# Binder design against a saccharopine dehydrogenase NADP binding domain-containing protein

The target, from a Gammaproteobacteria bacterium: MQKKYEIVLYGATGFTGQLCAKYFMNNYPDLNWAIAGRDKEKLELLKSDINFSGDILIADGQDLEALNALAEQTKVVLSTAGPFARYGSLLVQACVEQGAHYTDITGENHWVET

The starting minibinder: SRRAAVVNARDFDRYLREFLESDDEEAREEGRRKPERYLDGIIRLARTGDAEEFERIVREIAS

Computed backbone of the complex, before any changes:
């Protein structure tokens, strides 16, 4: 099954997320990626601020249905927002269920296989 | 099989902040190197699907 995105950047509007977004913009202009999070208005402002032309995906960290829909569409999720994997993250669960790799910035190694 | 990997990047924010806060070009370059290698590795993971390679990259960055 073809995934729509290579990367979904979850938590893009936070400090670390914006730095990651700028790096992708500057160094990977052909990357097929989306920015994501719970706050549509902040994501729209970020998109305008950095001239991002890609998609915005809205998913609250407590909305498993939305997180599953997000994870289904991408090969990899990079999360720069909490909660991270160690608190029973629904985003991690969604990645496992939908066959996306989950990455974040917590520094804890954690493997879940389907 | 597919794996959801949670990868060690515990100094990621510190390295990025060193980049933003330093007046020293060598310090800025060093502060960017590990986060940039990690992000490059994530792109490569998306394109190859090779989780074992990604794990090796992250371990090398952390060492």
């Amino acid at each position: 099954m073809q995934k729509k995105y290579e990367i979904v950047l979850y938590g893009a509007t936070g400090f670390t997320g914006q730095l990651c977004a700028k790096y992708f913009m500057n160094n990977y202009p052909d990357l097929n990626w989306a920015i994501a999070g719970r706050d549509k208005e902040k994501l729209e402002l970020l998109k305008s601020d950095i001239n991002f032309s890609g998609d915005i995906l809205i998913a609250d960290g407590q909305d498993l249905e939305a997180l599953n829909a997000l994870a289904e569409q991408t090969k990899v999720v990079l999360s720069t927002a909490g909660p991270f994997a160690r608190y029973g993250s629904l985003l991690v669960q969604a990645c496992v269920e939908q066959g996306a790799h989950y990455t974040d910035i917590t520094g804890e190694n954690h493997w879940v296989e389907t | 099989s597919r794996r959801a990997a949670v990868v060690n990047a515990r100094d990621f924010d510190r390295y990025l902040r060193e980049f933003l806060e330093s007046d020293d070009e060598e310090a800025r370059e060093e502060g960017r190197r590990k986060p940039e290698r990690y992000l490059d590795g994530i792109i490569r993971l998306a394109r190859t699907g090779d989780a074992e390679e990604f794990e090796r990259i992250v371990r090398e960055i952390a060492s």

All structures and effects on binding here are computed estimates, and none has been tested by experiment.

## Valine in place of Ile43

Ile43, in the binder's helix 2, rests against the target's Ile7, Phe24, Tyr28 and Leu31. What does a shorter side chain do here?

Predicted binding is essentially unchanged, so the starting design remains the reference, the best design so far. Valine reaches the same residues, suggesting that the extra carbon is dispensable.

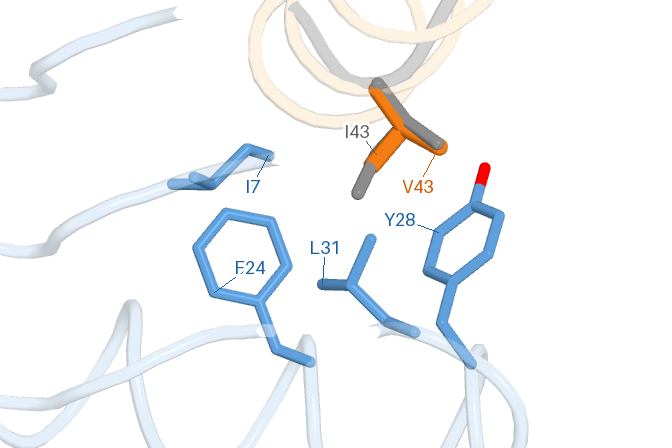
Valine in place of Ile43 near the target's Ile7, Phe24, Tyr28 and Leu31, with the old side chain gray, the new one orange and target residues blue. Here and below, any dashes link polar atoms that lie close in one sampled model; the text follows the consensus of the predictions, so the two can differ.

## Threonine in place of Val7

The binder's strand residue Val7 only grazes the target's Asp104 and Asn109. Does a polar residue of similar shape matter?

The candidate ranks about level and is not kept. Thr7 hydrogen-bonds through its backbone to the target's Tyr102, Thr103 and Asp104, but lost contacts between the binder's opening loop and the target's Trp111 and Val112 may offset this.

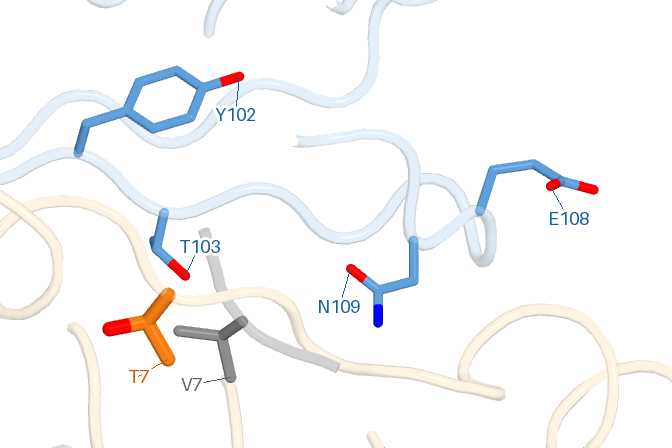
Threonine in place of Val7, with the target's Tyr102, Thr103, Glu108 and Asn109.

## Aspartate in place of Leu39

Leu39, in the binder's helix 2, lies against the target's Cys20, Tyr23 and Phe24. How does a negative charge fare there?

Predicted affinity decreases sharply, and the reference stands. Asp39 hydrogen-bonds to the target's Tyr23 and Tyr28 but leaves Cys20 and Phe24. Those bonds probably cannot repay the lost hydrophobic packing and the cost of stripping water from a charge.

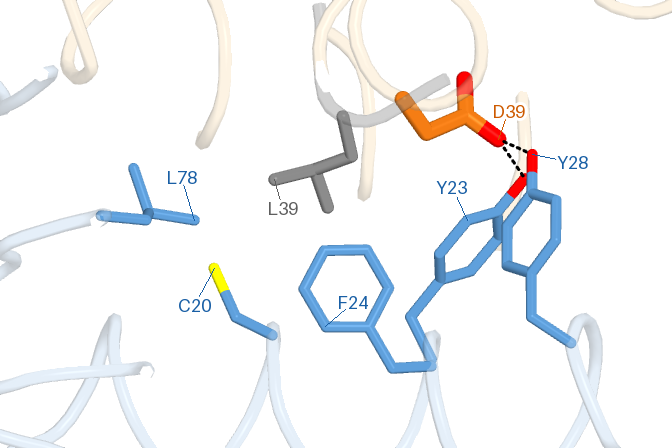
Aspartate in place of Leu39, with the target's Cys20, Tyr23, Phe24, Tyr28 and Leu78.

## Isoleucine in place of Arg2, glycine in place of Ala4, methionine in place of Leu16, aspartate in place of Ile43

In the binder's opening loop, Arg2 bonds to the backbone of the target's Thr114, and Ala4 meets Val96 and Val112. The binder's Leu16, in helix 1, touches the target's Leu19, while Ile43 sits in its hydrophobic patch. What is the combined effect?

This candidate comes out behind in the prediction and is dropped. Ile2 gains the target's Val92 and Val96, and Met16 keeps Leu19, but Gly4 loses Val96 and Asp43 retains only Tyr28. A charge in that patch is a plausible cost, though no change is isolated.

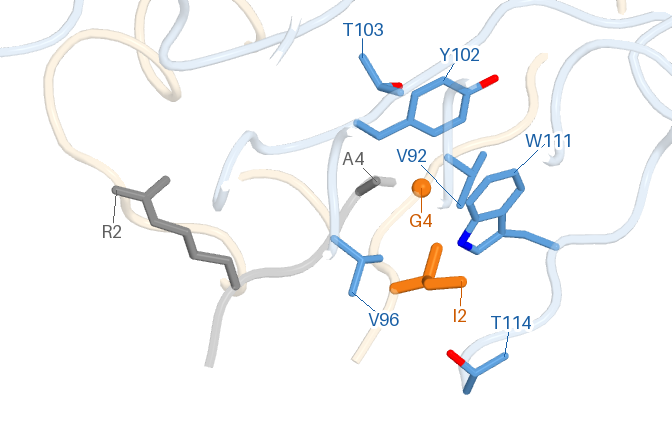
Isoleucine and glycine in place of Arg2 and Ala4, with the old binder laid onto the new pose near the target's Val92, Val96, Trp111 and Thr114.

## Methionine in place of Leu45

The binder's Leu45, in helix 2, contacts the target's Val76 and His101. Does a more flexible side chain make a difference?

Predicted affinity holds steady, and leucine stays. Methionine keeps both partners, so either hydrophobic shape seems to serve.

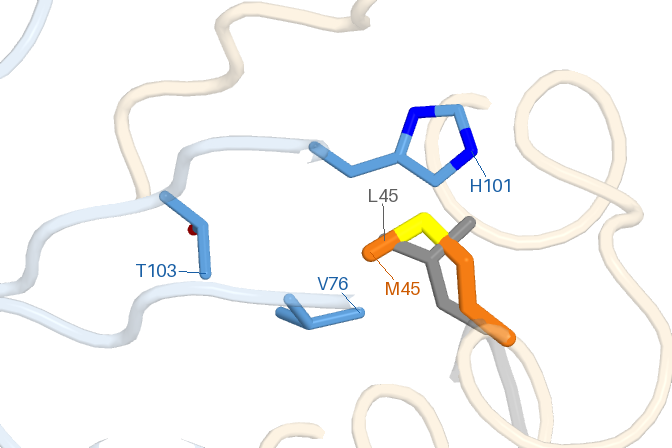
Methionine in place of Leu45, with the target's Val76, His101 and Thr103.

## Leucine in place of Ala4

The binder's loop residue Ala4 touches the target's Val96 and shares a backbone hydrogen bond with Val112. What follows from enlarging it?

Predicted binding is improved, and this candidate becomes the reference. Leu4 gives up the backbone bond but spreads across the target's Val96, Gly99, Ala100 and His101. Covering more of this surface likely outweighs both that loss and the broken salt bridge between the binder's Arg3 and the target's Glu113.

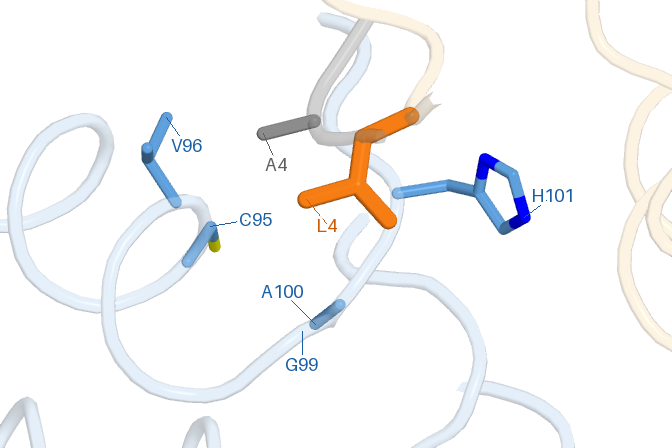
Leucine in place of Ala4, with the old binder laid onto the new pose near the target's Val96, Gly99, Ala100 and His101.

## Valine in place of Ala46

In the reference, the binder's helix 2 residue Ala46 touches the target's Glu6. What does added bulk do?

The ranking barely moves, so alanine remains. Val46 also reaches the target's Ile7 and Val76, but the binder's Ile43 loses Ile7 and its Arg47 stops packing against Glu6. Contact seems merely redistributed.

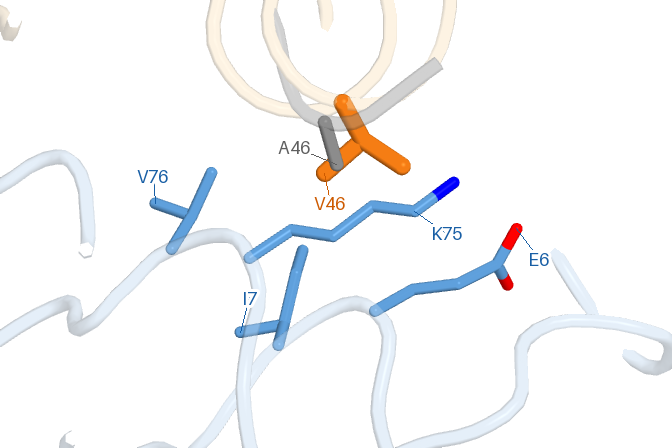
Valine in place of Ala46, with the target's Glu6, Ile7, Lys75 and Val76.

## Leucine in place of Arg3, isoleucine in place of Leu16, phenylalanine in place of Leu20 and Leu45

The binder's loop residue Arg3 brushes the target's His101. In the binder's helices, Leu16 meets the target's Thr16 and Leu19, Leu20 meets Phe15, and Leu45 meets Val76 and His101. How does this more hydrophobic set compare?

Predicted binding is weaker, and the set is discarded. Leu3 finds the target's Trp111, Ile16 moves to Phe15, Phe20 adds Leu19, and Phe45 keeps the same partners. However, the binder shifts and its Leu4 leaves the target's Val96, Gly99 and Ala100, which may explain the decline.

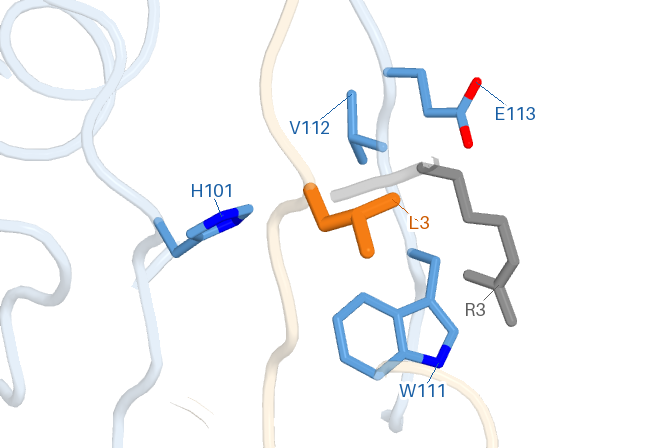
Leucine in place of Arg3, with the old binder laid onto the new pose near the target's His101, Trp111, Val112 and Glu113.

## Valine in place of Asn8, glycine in place of Ile43

Asn8, on the binder's strand, hydrogen-bonds to the target's Asp104, and the binder's Ile43 covers the patch around Phe24. What happens when both are swapped?

The candidate ranks much like the reference and is set aside. Val8 and Gly43 hardly touch the target, while the binder's Tyr38 gains a bond to the backbone of the target's Asp104. That may compensate, or neither original side chain may be essential.

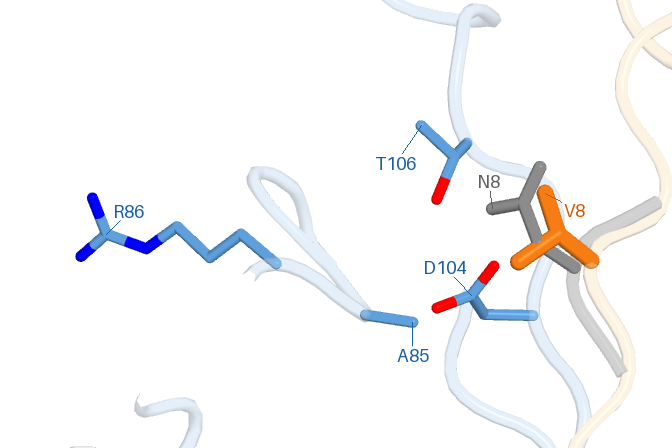
Valine in place of Asn8, with the target's Ala85, Arg86, Asp104 and Thr106.

## Alanine in place of Leu4 and Val58, glycine in place of Asp13, proline in place of Ala51

The binder's Leu4 spans the target's Val96, Gly99, Ala100 and His101. In the binder's helices, Asp13 skims the target near Thr16, Ala51 skims His101, and Val58 has no lasting contact. Where does this combination land?

It ranks worse and is not adopted. Pro51 meets the target's His101 and Trp111, while Gly13 and Ala58 make no stable contact. Ala4 loses the target's Gly99, Ala100 and His101, undoing an earlier gain, although glycine and proline could also unsettle the helices.

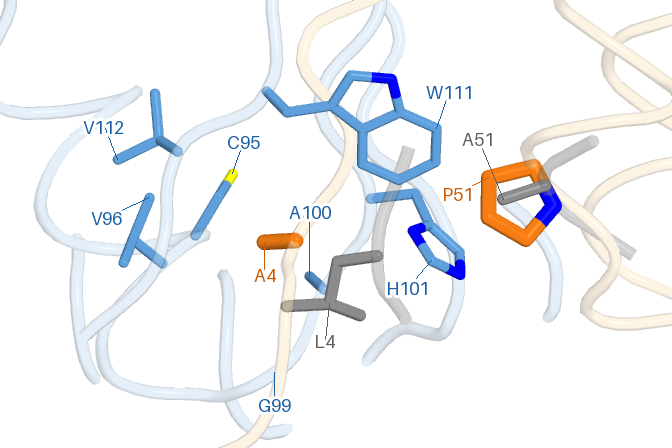
Alanine in place of Leu4 and proline in place of Ala51, with the target's Val96, Gly99, Ala100, His101 and Trp111.

## Lysine in place of Arg47

Arg47, in the binder's helix 2, packs against the target's Glu6 and forms a salt bridge with it. Does the type of positive side chain matter?

Predicted binding is unchanged, and arginine is retained. Lysine loses the packing but preserves the salt bridge, which suggests that either charged group will do.

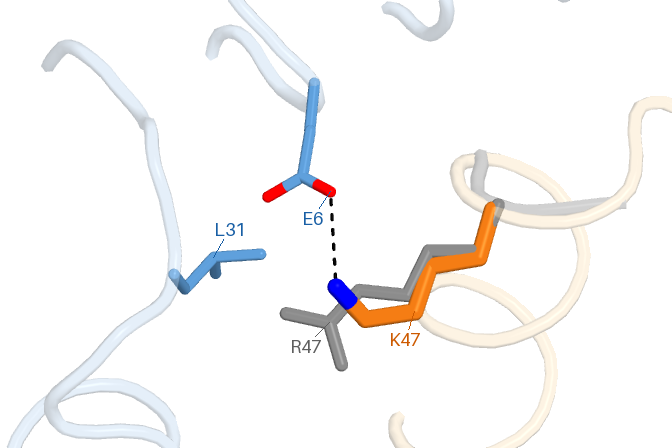
Lysine in place of Arg47, with the target's Glu6 and Leu31.

## Histidine in place of Leu4, lysine in place of Asn8, methionine in place of Glu36, asparagine in place of Gly49

The binder's Leu4 covers the target's surface around Val96, and its Asn8 bonds to Asp104. Its helix 2 residue Glu36 leans on the target's Tyr23, and its loop residue Gly49 grazes His101. What do these changes do together?

Predicted affinity decreases, leaving the reference in place. The binder shifts, with Lys8 forming a salt bridge to the target's Asp104, Met36 keeping Tyr23 and Asn49 out of steady contact. His4 bonds to the target's Val112 and Thr114 but keeps only Gly99 of leucine's partners, a possible cause among several.

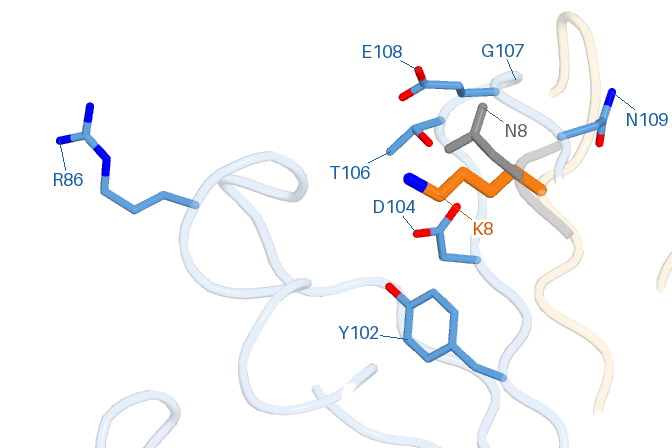
Lysine in place of Asn8, with the target's Asp104, Thr106, Gly107, Glu108 and Asn109.

## Leucine in place of Phe12, methionine in place of Glu36

Phe12, in the binder's helix 1, touches the target's Thr16 and Ile105, and the binder's Glu36 touches Tyr23. What comes of replacing the ring and the charge?

Neither design comes out ahead in the prediction, so the reference stays. Leu12 keeps only the target's Ile105, and Met36 still meets Tyr23. Both positions appear tolerant, unless their effects cancel.

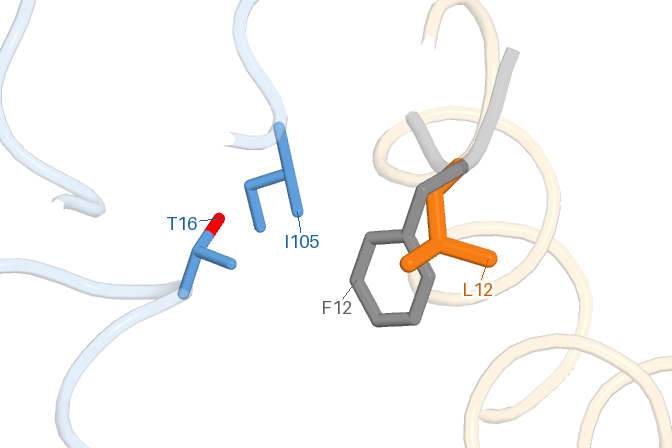
Leucine in place of Phe12, with the target's Thr16 and Ile105.

## Glycine in place of Ala5, glutamine in place of Asn8, lysine in place of Leu39, methionine in place of Ile43

The binder's loop residue Ala5 meets the target's His101 and Tyr102, and its Asn8 bonds to Asp104. Its Leu39 and Ile43 share the hydrophobic patch around the target's Phe24. How does this set perform?

Predicted binding is greatly reduced, and none of it is kept. Gln8 adds hydrogen bonds along the target's loop from Thr106 to Asn109, while Gly5 loses His101 and Met43 loses Ile7. Lys39 keeps leucine's partners but brings a charge among them. The earlier aspartate result makes it the main suspect, without proving it.

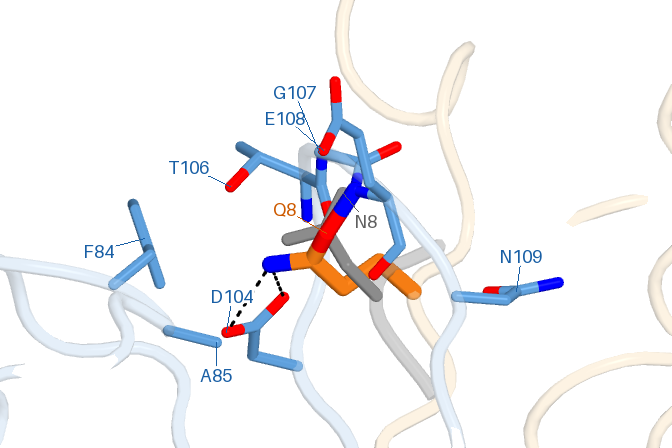
Glutamine in place of Asn8, with the target's Asp104, Thr106, Gly107, Glu108 and Asn109.

## Histidine in place of Asn8, valine in place of Ile43

The binder's Asn8 bonds to the target's Asp104, and its Ile43 touches Ile7, Phe24, Tyr28 and Leu31. What does this pair of changes do?

Predicted affinity increases, making this the new reference. His8 keeps the hydrogen bond and also rests on the target's Thr106, while Val43 loses only Ile7. Valine alone made little difference earlier, so histidine is the likelier contributor, though it is not tested alone.

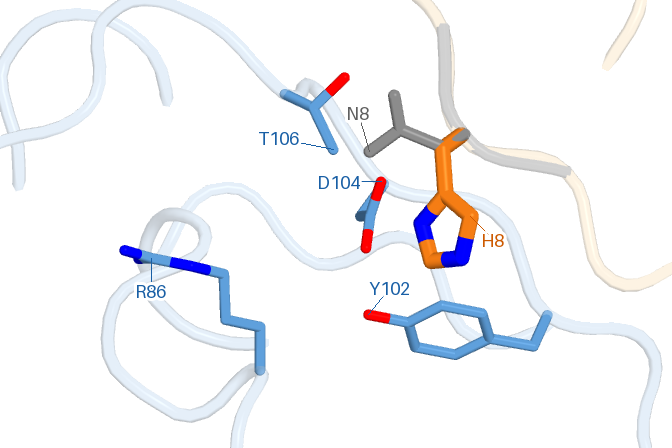
Histidine in place of Asn8, with the target's Arg86, Tyr102, Asp104 and Thr106.

## Valine in place of Ile42

Ile42, in the binder's helix 2, sits against the target's Ile7, Leu78 and Thr103. What is the effect of trimming it?

The candidate ranks about the same, and isoleucine stays. Valine lets go of the target's Leu78 alone, so that contact probably contributes little.

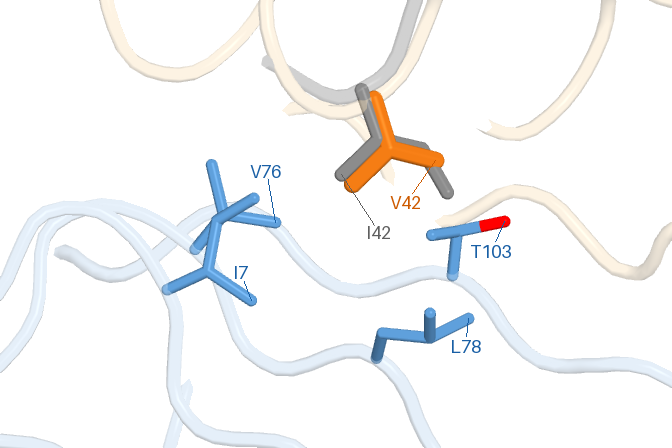
Valine in place of Ile42, with the target's Ile7, Val76, Leu78 and Thr103.

## Valine in place of Ala5

Just before the binder's strand, Ala5 touches the target's His101 and bonds through its backbone to His101 and Tyr102. How does a branched side chain compare?

Predicted binding is weaker, so the change is rejected. Val5 keeps all those contacts, and the binder's His8 slips off the target's Thr106. Crowding is possible, but the contacts offer no clear explanation.

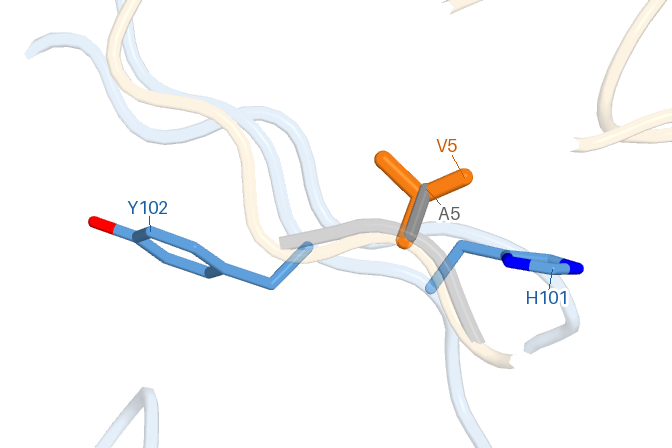
Valine in place of Ala5, with the target's His101 and Tyr102.

## Isoleucine in place of Val6, phenylalanine in place of Ala9, proline in place of Asp11, leucine in place of Asp13

On the binder's strand, Val6 brushes the target's Val92, Val96 and Tyr102, and Ala9 bonds to the backbone of Asp104 and Thr106. In the binder's helix 1, Asp11 grazes the target's Thr106 and Asp13 hydrogen-bonds to Thr16. What do these nonpolar replacements do?

The candidate comes out ahead in the prediction and becomes the reference. Ile6 settles against the target's Val92 and Tyr102, and Leu13 against Thr16. Phe9 keeps only the bond to the target's Asp104, and Pro11 has no lasting contact. Closer hydrophobic packing may be responsible, but no single change can be credited.

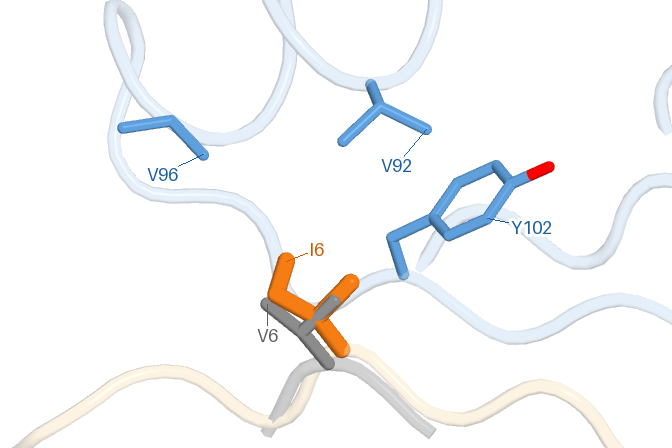
Isoleucine in place of Val6, with the target's Val92, Val96 and Tyr102.

## What the predictions favor against this target

The last candidate is the best overall, ranking far above the start with a confidently predicted interface. It carries Leu4, Ile6, His8, Phe9, Pro11, Leu13 and Val43.

Its sequence: SRRLAIVHFRPFLRYLREFLESDDEEAREEGRRKPERYLDGIVRLARTGDAEEFERIVREIAS

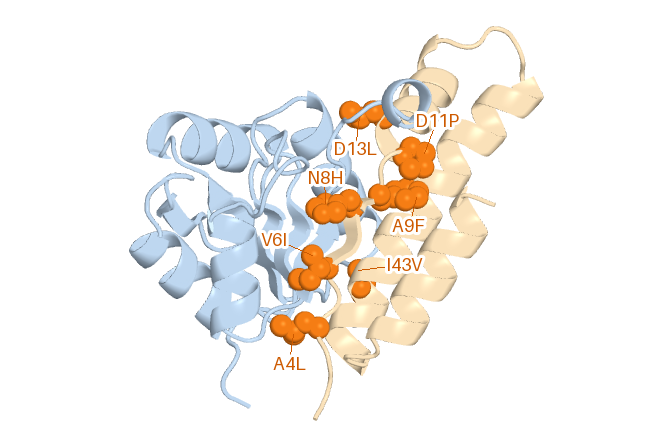
The final complex, with the target pale blue, the binder pale orange and side chains that differ from the start as orange spheres.

The predictions favor a binder whose residues 5, 7 and 9 form backbone hydrogen bonds along the target's strand from His101 to Asp104. Beside this pairing, they favor leucine at binder position 4, covering the target's Val96 through His101, and alanine at position 5. Isoleucine at 6, histidine at 8 and leucine at 13 belong to favorable combinations.

On the binder's helix 2, position 39 is best kept hydrophobic, as leucine against the target's Cys20, Tyr23 and Phe24. Nonpolar residues at binder positions 42, 43, 45 and 46 tolerate modest changes in shape, and either arginine or lysine at 47 pairs with the target's Glu6. The binder's Tyr38 and Asp40 supply hydrogen bonds, and its Phe12, Leu16 and Leu20 pack along the target's helix from Phe15 to Leu19, though none of these is tested alone.

The predictions argue against a charge at binder position 39 and possibly 43, valine at 5, and changes that pull Leu4 from its site. Extra hydrogen bonds do not appear to make up for lost hydrophobic packing.